# Reshaping a minibinder against an OmpA-like domain

The target is an OmpA-like domain-containing protein from Pseudomonadota.

Target sequence: MLPQKINFSADALFDFDKAALKPAGKAMLDELTRLLQGANYEVILAIGHTDRIGSAAYNQRLSVRRAEAVKKYLTEKGIPPNRVYADGKGKTQPLTKPSDCKSRQSRRLLIACLQPDRRVDIEVTGTK

Starting binder: MSDFLKLVKSMSEKQLRRYLKKNRKSFEEEVKKDLGVKDPAEIEEIVDQMFQIYLVVHKLIQSN

Predicted complex (target, then binder):
Amino acid sequence: MLPQKINFSADALFDFDKAALKPAGKAMLDELTRLLQGANYEVILAIGHTDRIGSAAYNQRLSVRRAEAVKKYLTEKGIPPNRVYADGKGKTQPLTKPSDCKSRQSRRLLIACLQPDRRVDIEVTGTK
Amino acid sequence: MSDFLKLVKSMSEKQLRRYLKKNRKSFEEEVKKDLGVKDPAEIEEIVDQMFQIYLVVHKLIQSN
């Protein structure tokens, strides 16, 4: 069974530099959990990612905290805890290429360009 | 929301994409009203994310 993947924007889920879910983030996860009641799945993986700005250690910790917040919310909404796993990859798995977002441009433009890297990927593995 | 699940289960992927496109304005109004979001770009992003959720779950349902 091929996993199904949703790239959730971290900017939509969380405020800057935080791991507490915004109301819109909760609404999106509410919709996901409600709709999953009609589907058969084995496992949900929540994997946090950051852009490349900042230290690797800091980004690793932030990405883990964000993935854990998503897992905690999903389990509070009824997903069995033994079927949800959280991890963080910090800045090690970017979606943007180094050539796409040049660091010598203005900081504001760089941050906007790197937005696709700021995400929590939710991967749902179905049964069969 | 169980009625929406039944509707989604009865559609093909093409039918669902067409339904979402046809009804996009209603989803945008719901986000604006229920979540108090005012920025048009933010509303668009949330709706895009909601549509991705619907399409992913549809695939899971159809593959079961």
């Amino acid at each position: 069974m091929l996993p199904q993947k949703i790239n959730f924007s971290a900017d939509a889920l969380f405020d800057f530099d935080k791991a507490a879910l915004k109301p819109a983030g909760k609404a999106m996860l509410d919709e996901l959990t409600r709709l999953l009641q009609g589907a058969n799945y084995e496992v949900i993986l929540a994997i946090g990612h950051t852009d490349r700005i900042g230290s690797a250690a800091y980004n690793q910790r932030l990405s883990v905290r964000r993935a854990e917040a998503v897992k905690k919310y999903l389990t509070e909404k009824g997903i069995p805890p033994n079927r949800v796993y959280a991890d963080g990859k910090g800045k090690t798995q970017p979606l943007t290429k180094p050539s796409d977002c040049k660091s010598r441009q203005s900081r504001r433009l760089l941050i906007a360009c790197l937005q696709p890297d700021r995400r929590v990927d939710i991967e749902v593995t179905g049964t069969k | 929301m169980s009625d929406f699940l039944k509707l989604v289960k009865s559609m093909s992927e093409k039918q669902l994409r067409r339904y979402l496109k046809k009804n996009r304005k209603s989803f945008e109004e719901e986000v604006k009203k229920d979540l108090g979001v005012k920025d048009p770009a933010e509303i668009e992003e949330i709706v895009d994310q909601m549509f991705q959720i619907y399409l992913v779950v549809h695939k899971l349902i159809q593959s079961n």

All structures and binding effects here are computed rather than measured, and they may be mistaken.

## The edges of the interface

Round 1 makes the substitution E42Q in the binder's third helix, and predicted binding is about the same. E42 only grazes the target's K22, and the neutral glutamine finds no lasting partner, so this charge seems to matter little. The starting design remains the reference, the best design so far.

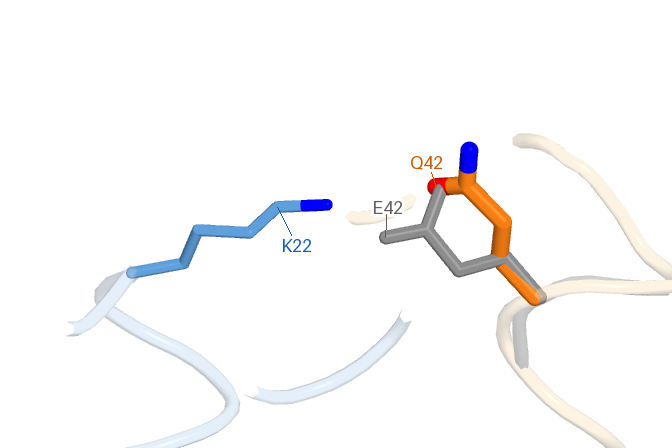
E42Q beside the target's K22, with the old side chain in gray, the new one in orange and target residues in blue. Dashes in these pictures mark polar contacts in a single prediction; the text follows the consensus of the predictions, so the two can differ.

In round 2, L5Y in the first helix leaves predicted affinity essentially unchanged. Leucine rests on the target's L35, whereas tyrosine lies against the target's G38 and hydrogen-bonds to its backbone. The exchange looks like an even trade, and the reference keeps L5.

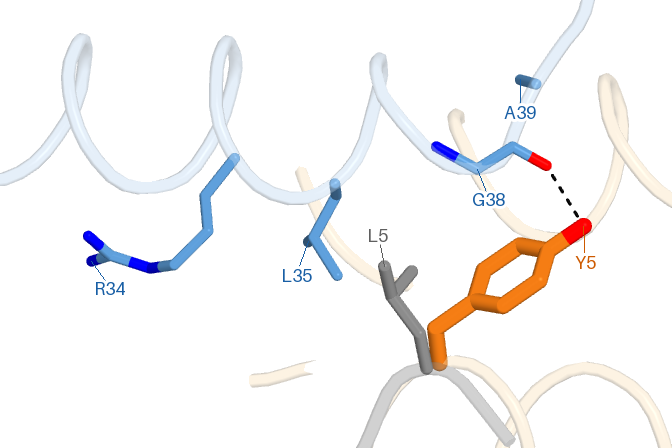
L5Y with target residues R34, L35, G38 and A39.

## Along the third helix

Round 3 pairs V57F with L60M, and computed binding goes down. F57 meets the target's L35 as valine did, while M60 keeps the target's Q4 and V124 but loses M1. The binder's I61 also leaves the target's G38 and A39, and its N64 loses a hydrogen bond to the target's N40 backbone. Either substitution may be unseating the helix end, and neither is kept.

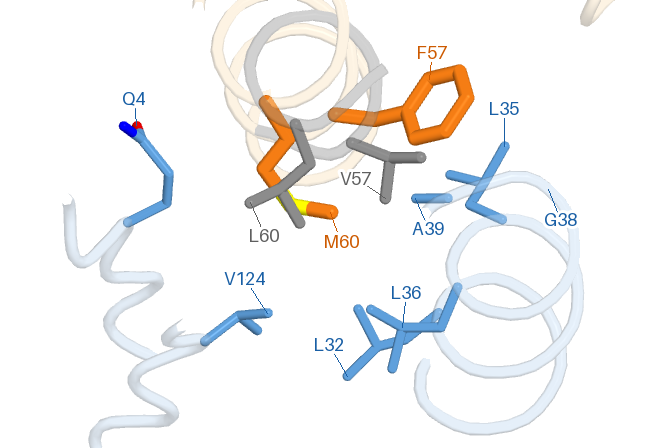
V57F and L60M with target residues including Q4, L35, A39 and V124.

With M50Y in round 4, predicted binding is stronger. Methionine touches the target's A27, M28 and E31, and tyrosine keeps M28 and E31. Elsewhere, the binder's Q52 gains a hydrogen bond to the target's N7 backbone, while its I61 slips off G38. A rigid ring may sit better than a flexible chain against this helical face. The variant becomes the reference.

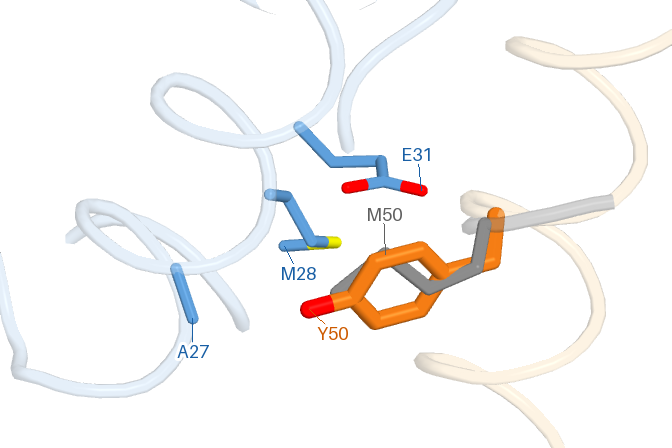
M50Y with target residues A27, M28 and E31.

Round 5 combines I53R and V57A, and predicted affinity falls sharply. The variant has no reliable placement on the target. In the reference, I53 nestles among the target's F8, M28 and L32, and V57 covers the target's L35. Burying a charge and shrinking a hydrophobic neighbor could both be costly, but their effects cannot be separated. Both are discarded.

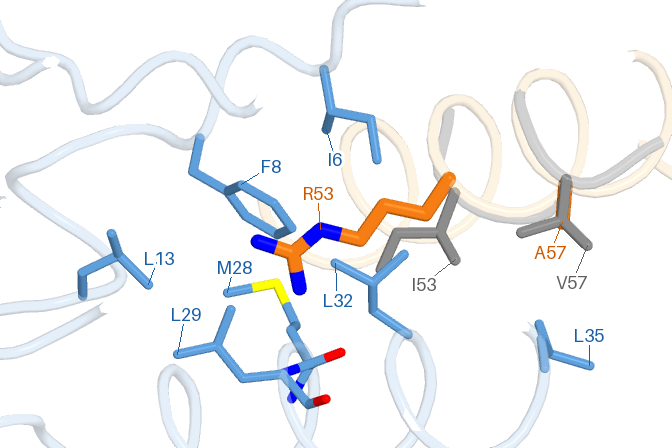
I53R and V57A, laid onto the earlier design's pose, with target residues including F8, M28, L32 and L35.

Computed binding holds steady in round 6 with I46L. Isoleucine only brushes the target's A24 and M28, and leucine settles against both. The two isomers appear interchangeable despite the closer fit, and I46 stays.

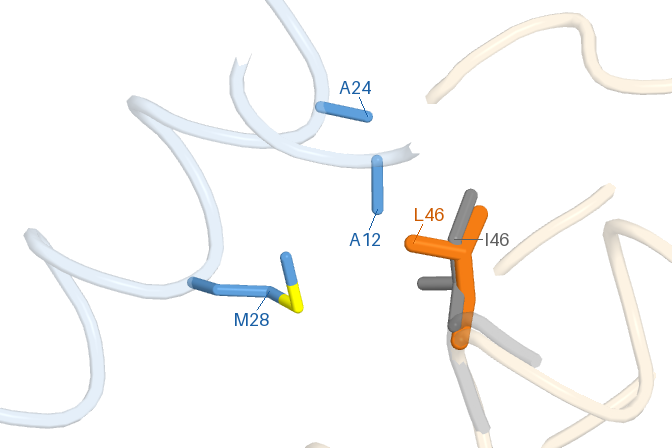
I46L with target residues A12, A24 and M28.

## The first helix and the flanks of the patch

Round 7 tries K6P, with no appreciable change in predicted affinity. Neither residue holds on to the target. The binder's E42 gains a salt bridge to the target's K22, and its I61 returns to G38, without evident benefit. Proline usually disturbs helices, but may be tolerated this near the chain's start. The reference stands.

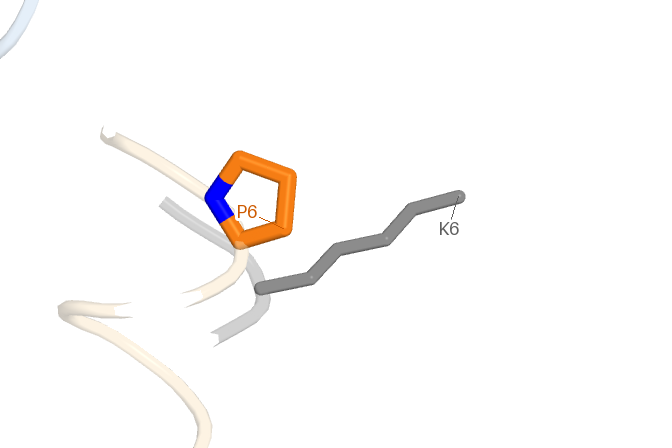
K6P, with no target residue close enough to be drawn.

E45L and Y50F come together in round 8, and predicted binding is much as before. L45 gives up glutamate's hydrogen bond to the target's S9, but still touches that residue and adds A12. F50 covers the target's M28 and E31 plus A27, and the binder's E42 pairs with the target's K22. Unless the substitutions offset each other, the ring at position 50 seems to matter more than its hydroxyl. Neither is adopted.

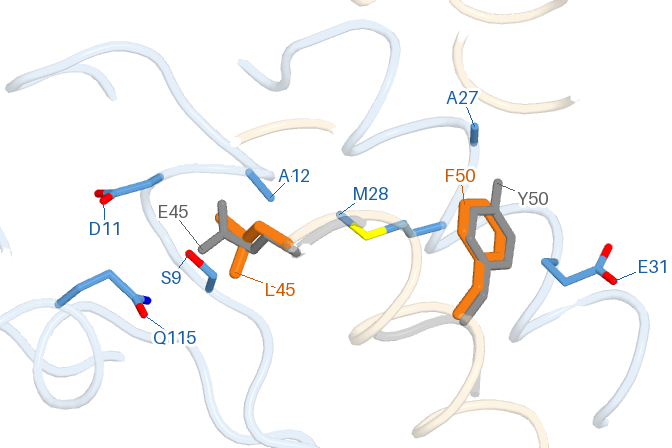
E45L and Y50F with target residues including S9, A12, M28 and E31.

## The ends of the binding surface

In round 9, Q52H with L60A sends computed binding far down. H52 keeps the hydrogen bond to the target's N7 backbone but loses I6, and A60 keeps the target's Q4 but cannot reach V124. The binder's V56 and K59 leave Q4, and its I61 leaves A39. The binder's E42 pairs with the target's K22, while its E45 nears the like-charged target D11. Lost packing along the target's strands is a plausible cause, and the pair is dropped.

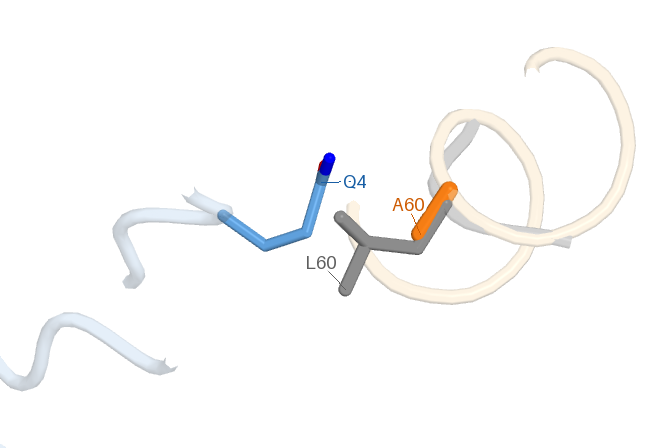
L60A with the target's Q4, the old binder laid onto the new pose.

Round 10 introduces L35F, in the binder's second helix, along with S63E, and predicted binding is weaker. F35 lies on the target's A24 and A27 just as leucine does. S63 skims the target's M1 and K128, while E63 rests on M1. The binder's Y54 loses its hydrogen bond to the target's E31, and its L60 leaves Q4. These shifts do not single out either substitution, and the reference is retained.

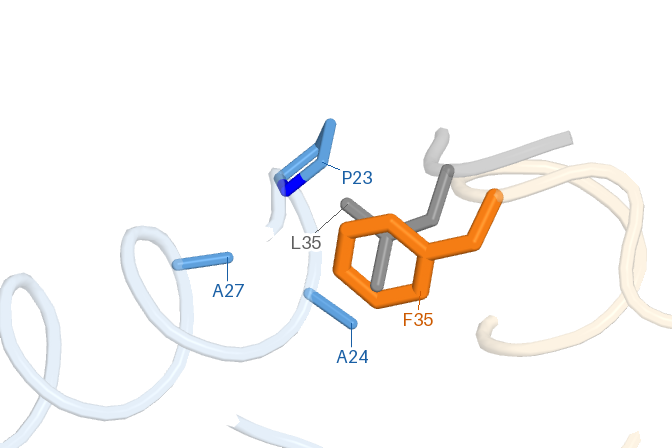
The binder's L35F with target residues P23, A24 and A27.

When round 11 joins L35Q to L60P, predicted affinity falls steeply. No dependable bound arrangement emerges. The binder's L35 normally covers the target's A24 and A27, and its L60 meets Q4 and V124. Glutamine brings polarity to a nonpolar spot, and proline probably distorts the third helix, so either could be responsible. Neither goes forward.

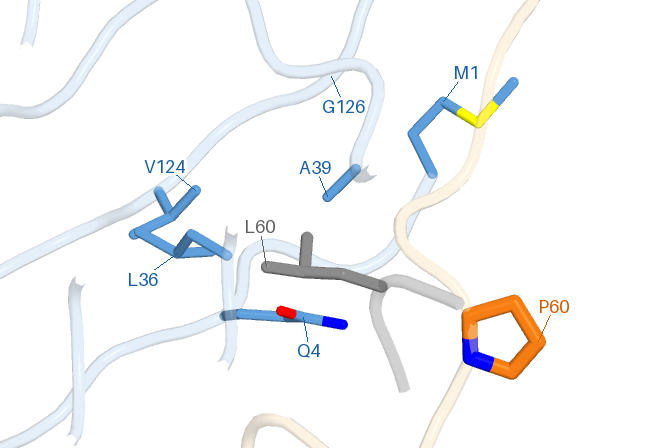
L60P with target residues including M1, Q4, A39 and V124.

## Outside and around the central patch

Round 12 tests M11E in a loop and F27I in the second helix, and computed binding stays level. Neither position engages the target before or after, which probably explains the indifference. The salt bridge from the binder's E42 to the target's K22 appears again, still without a gain. The reference is unchanged.

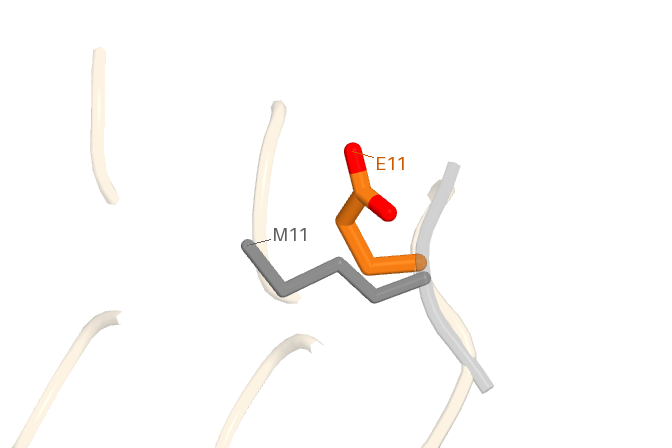
M11E, with no target residue close enough to be drawn.

Predicted affinity falls in round 13 with I46N. Asparagine sits against the target's M28, where isoleucine lightly touches A24 and M28. The binder's L35 loses the target's A24, and its E45 no longer packs against S9. Since leucine is tolerated here, the position seems to favor a nonpolar side chain. I46 is kept.

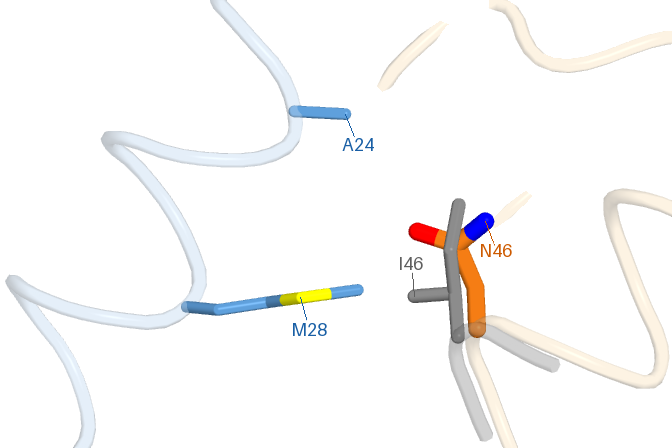
I46N with target residues A24 and M28.

Round 14 brings E44S and Q49M, and computed binding goes up. Position 44 stays clear of the target. M49 surrenders glutamine's hydrogen bond to the target's S9 backbone, keeps F8, S9 and M28, and adds A12. The gain comes although the binder's Y54 loses its bond to the target's E31 and its L60 leaves Q4. Methionine plausibly suits this largely hydrophobic site, though E44S may contribute. Both enter the reference.

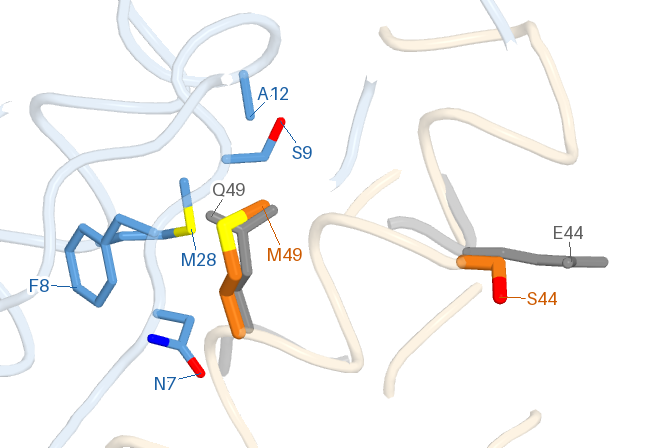
Q49M and E44S with target residues including F8, S9, A12 and M28.

## Facing the target's helix, and farther out

F4M and S10A arrive in round 15, and predicted binding is stronger. F4 just reaches the target's L35, M4 loosely skirts E31, R34 and L35, and position 10 has no stable partner either way. The binder's Y54 regains its hydrogen bond to the target's E31, and its I61 regains G38. Direct contacts explain little, so the effect may be indirect, perhaps through alanine's preference for helices. Both substitutions are carried forward.

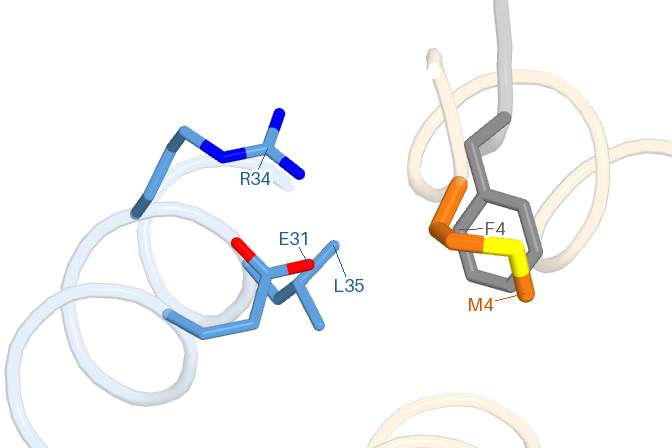
F4M with target residues E31, R34 and L35.

Round 16 makes K22R in the binder's second helix, and predicted affinity hardly moves. Both side chains are positive and neither maintains a contact with the target, so the reference keeps its lysine.

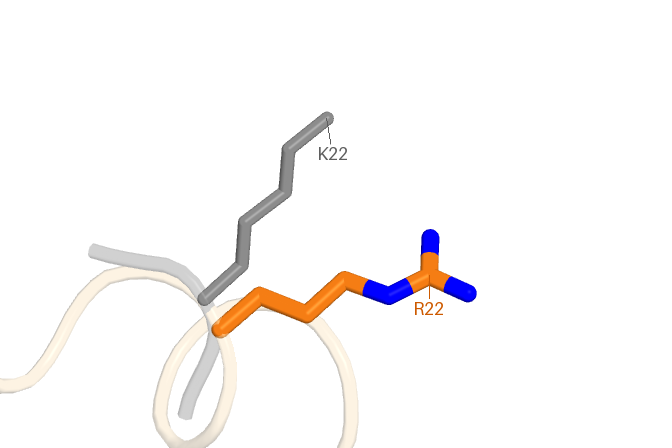
The binder's K22R, with no target residue close enough to be drawn.

For Y54W in round 17, computed binding is about equal to that of the reference. Tyrosine hydrogen-bonds to the target's E31 and packs against E31 and L35, while tryptophan retains only the bond. Another large aromatic donor seems acceptable, but Y54 stays.

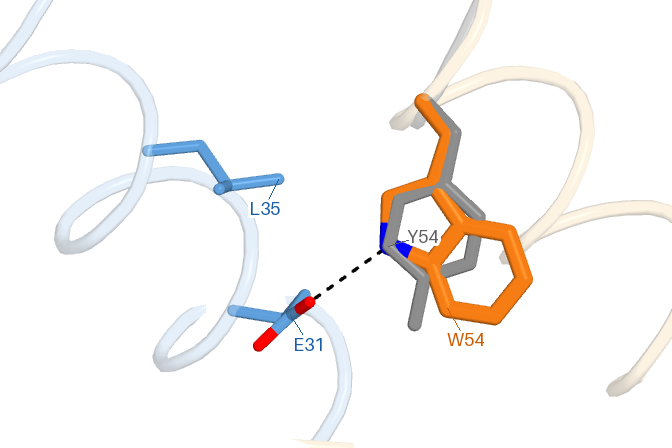
Y54W with target residues E31 and L35.

Round 18 lengthens an acidic side chain in the second helix with D34E, and predicted binding is effectively unaltered. Neither version forms a persistent contact with the target, and the substitution is not retained.

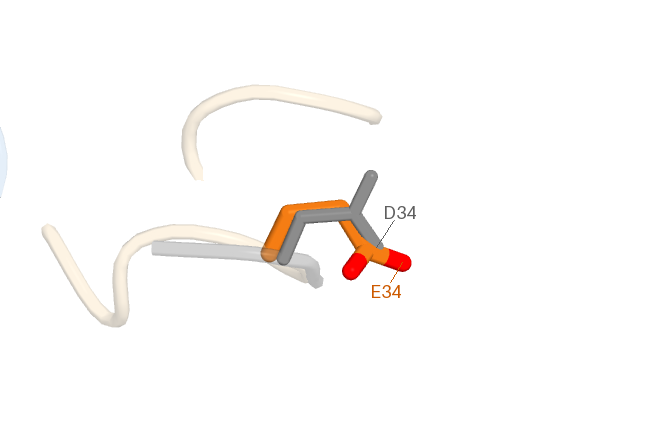
D34E, with no target residue close enough to be drawn.

With Y54Q in round 19, predicted binding is far weaker. Glutamine keeps the hydrogen bond to the target's E31 but loses the packing on E31 and L35. The binder's E45 approaches the like-charged target D11, while its I46 gains A24 and its I53 gains E31. Tryptophan loses the same packing without penalty, so that loss alone is no explanation. Aromatic bulk may instead support the binder's shape or shield the interface. The reference keeps Y54.

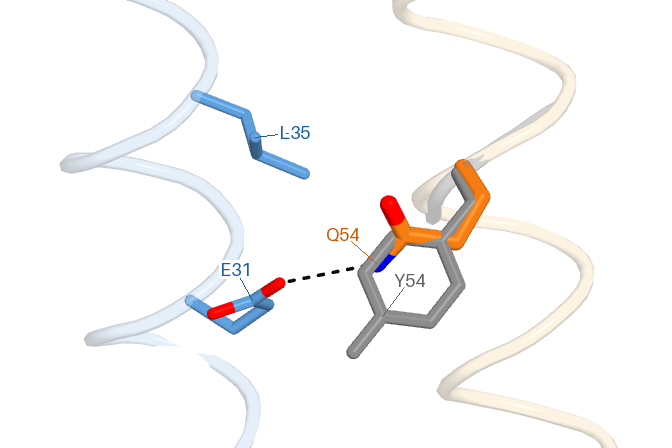
Y54Q with target residues E31 and L35.

## What the target asks of a binder

The best design is the reference from round 15, carrying F4M, S10A, E44S, Q49M and M50Y. Its predicted binding is far stronger than that of the starting design, and its interface is modelled with confidence.

Final binder: MSDMLKLVKAMSEKQLRRYLKKNRKSFEEEVKKDLGVKDPAEISEIVDMYFQIYLVVHKLIQSN

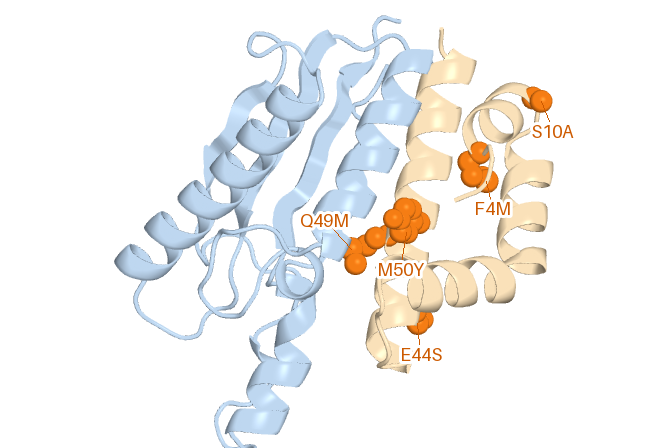
The final complex, with the target in pale blue, the binder in pale orange and side chains that differ from the start as orange spheres.

The predictions favor a helix that lays hydrophobic side chains across the target's I6, F8, M28, L32 and L35. The binder's M49, I53 and V57 form this center, flanked by aromatic residues at 50 and 54 near the target's E31 and a nonpolar residue at 46. The binder's L60 and I61 extend the packing to the target's V124 and A39, and its L35 covers A24 and A27. Its Q52 and N64 add hydrogen bonds to the target's backbone.

The predictions argue against replacing the ring at 54 with glutamine or the hydrophobe at 46 with asparagine. They also suggest avoiding charge at 53 and changes to the binder's L35, V57 or L60, although that evidence comes only from paired substitutions. Extra polar contacts at the rim bring little predicted benefit, and preserving the hydrophobic center appears to matter more.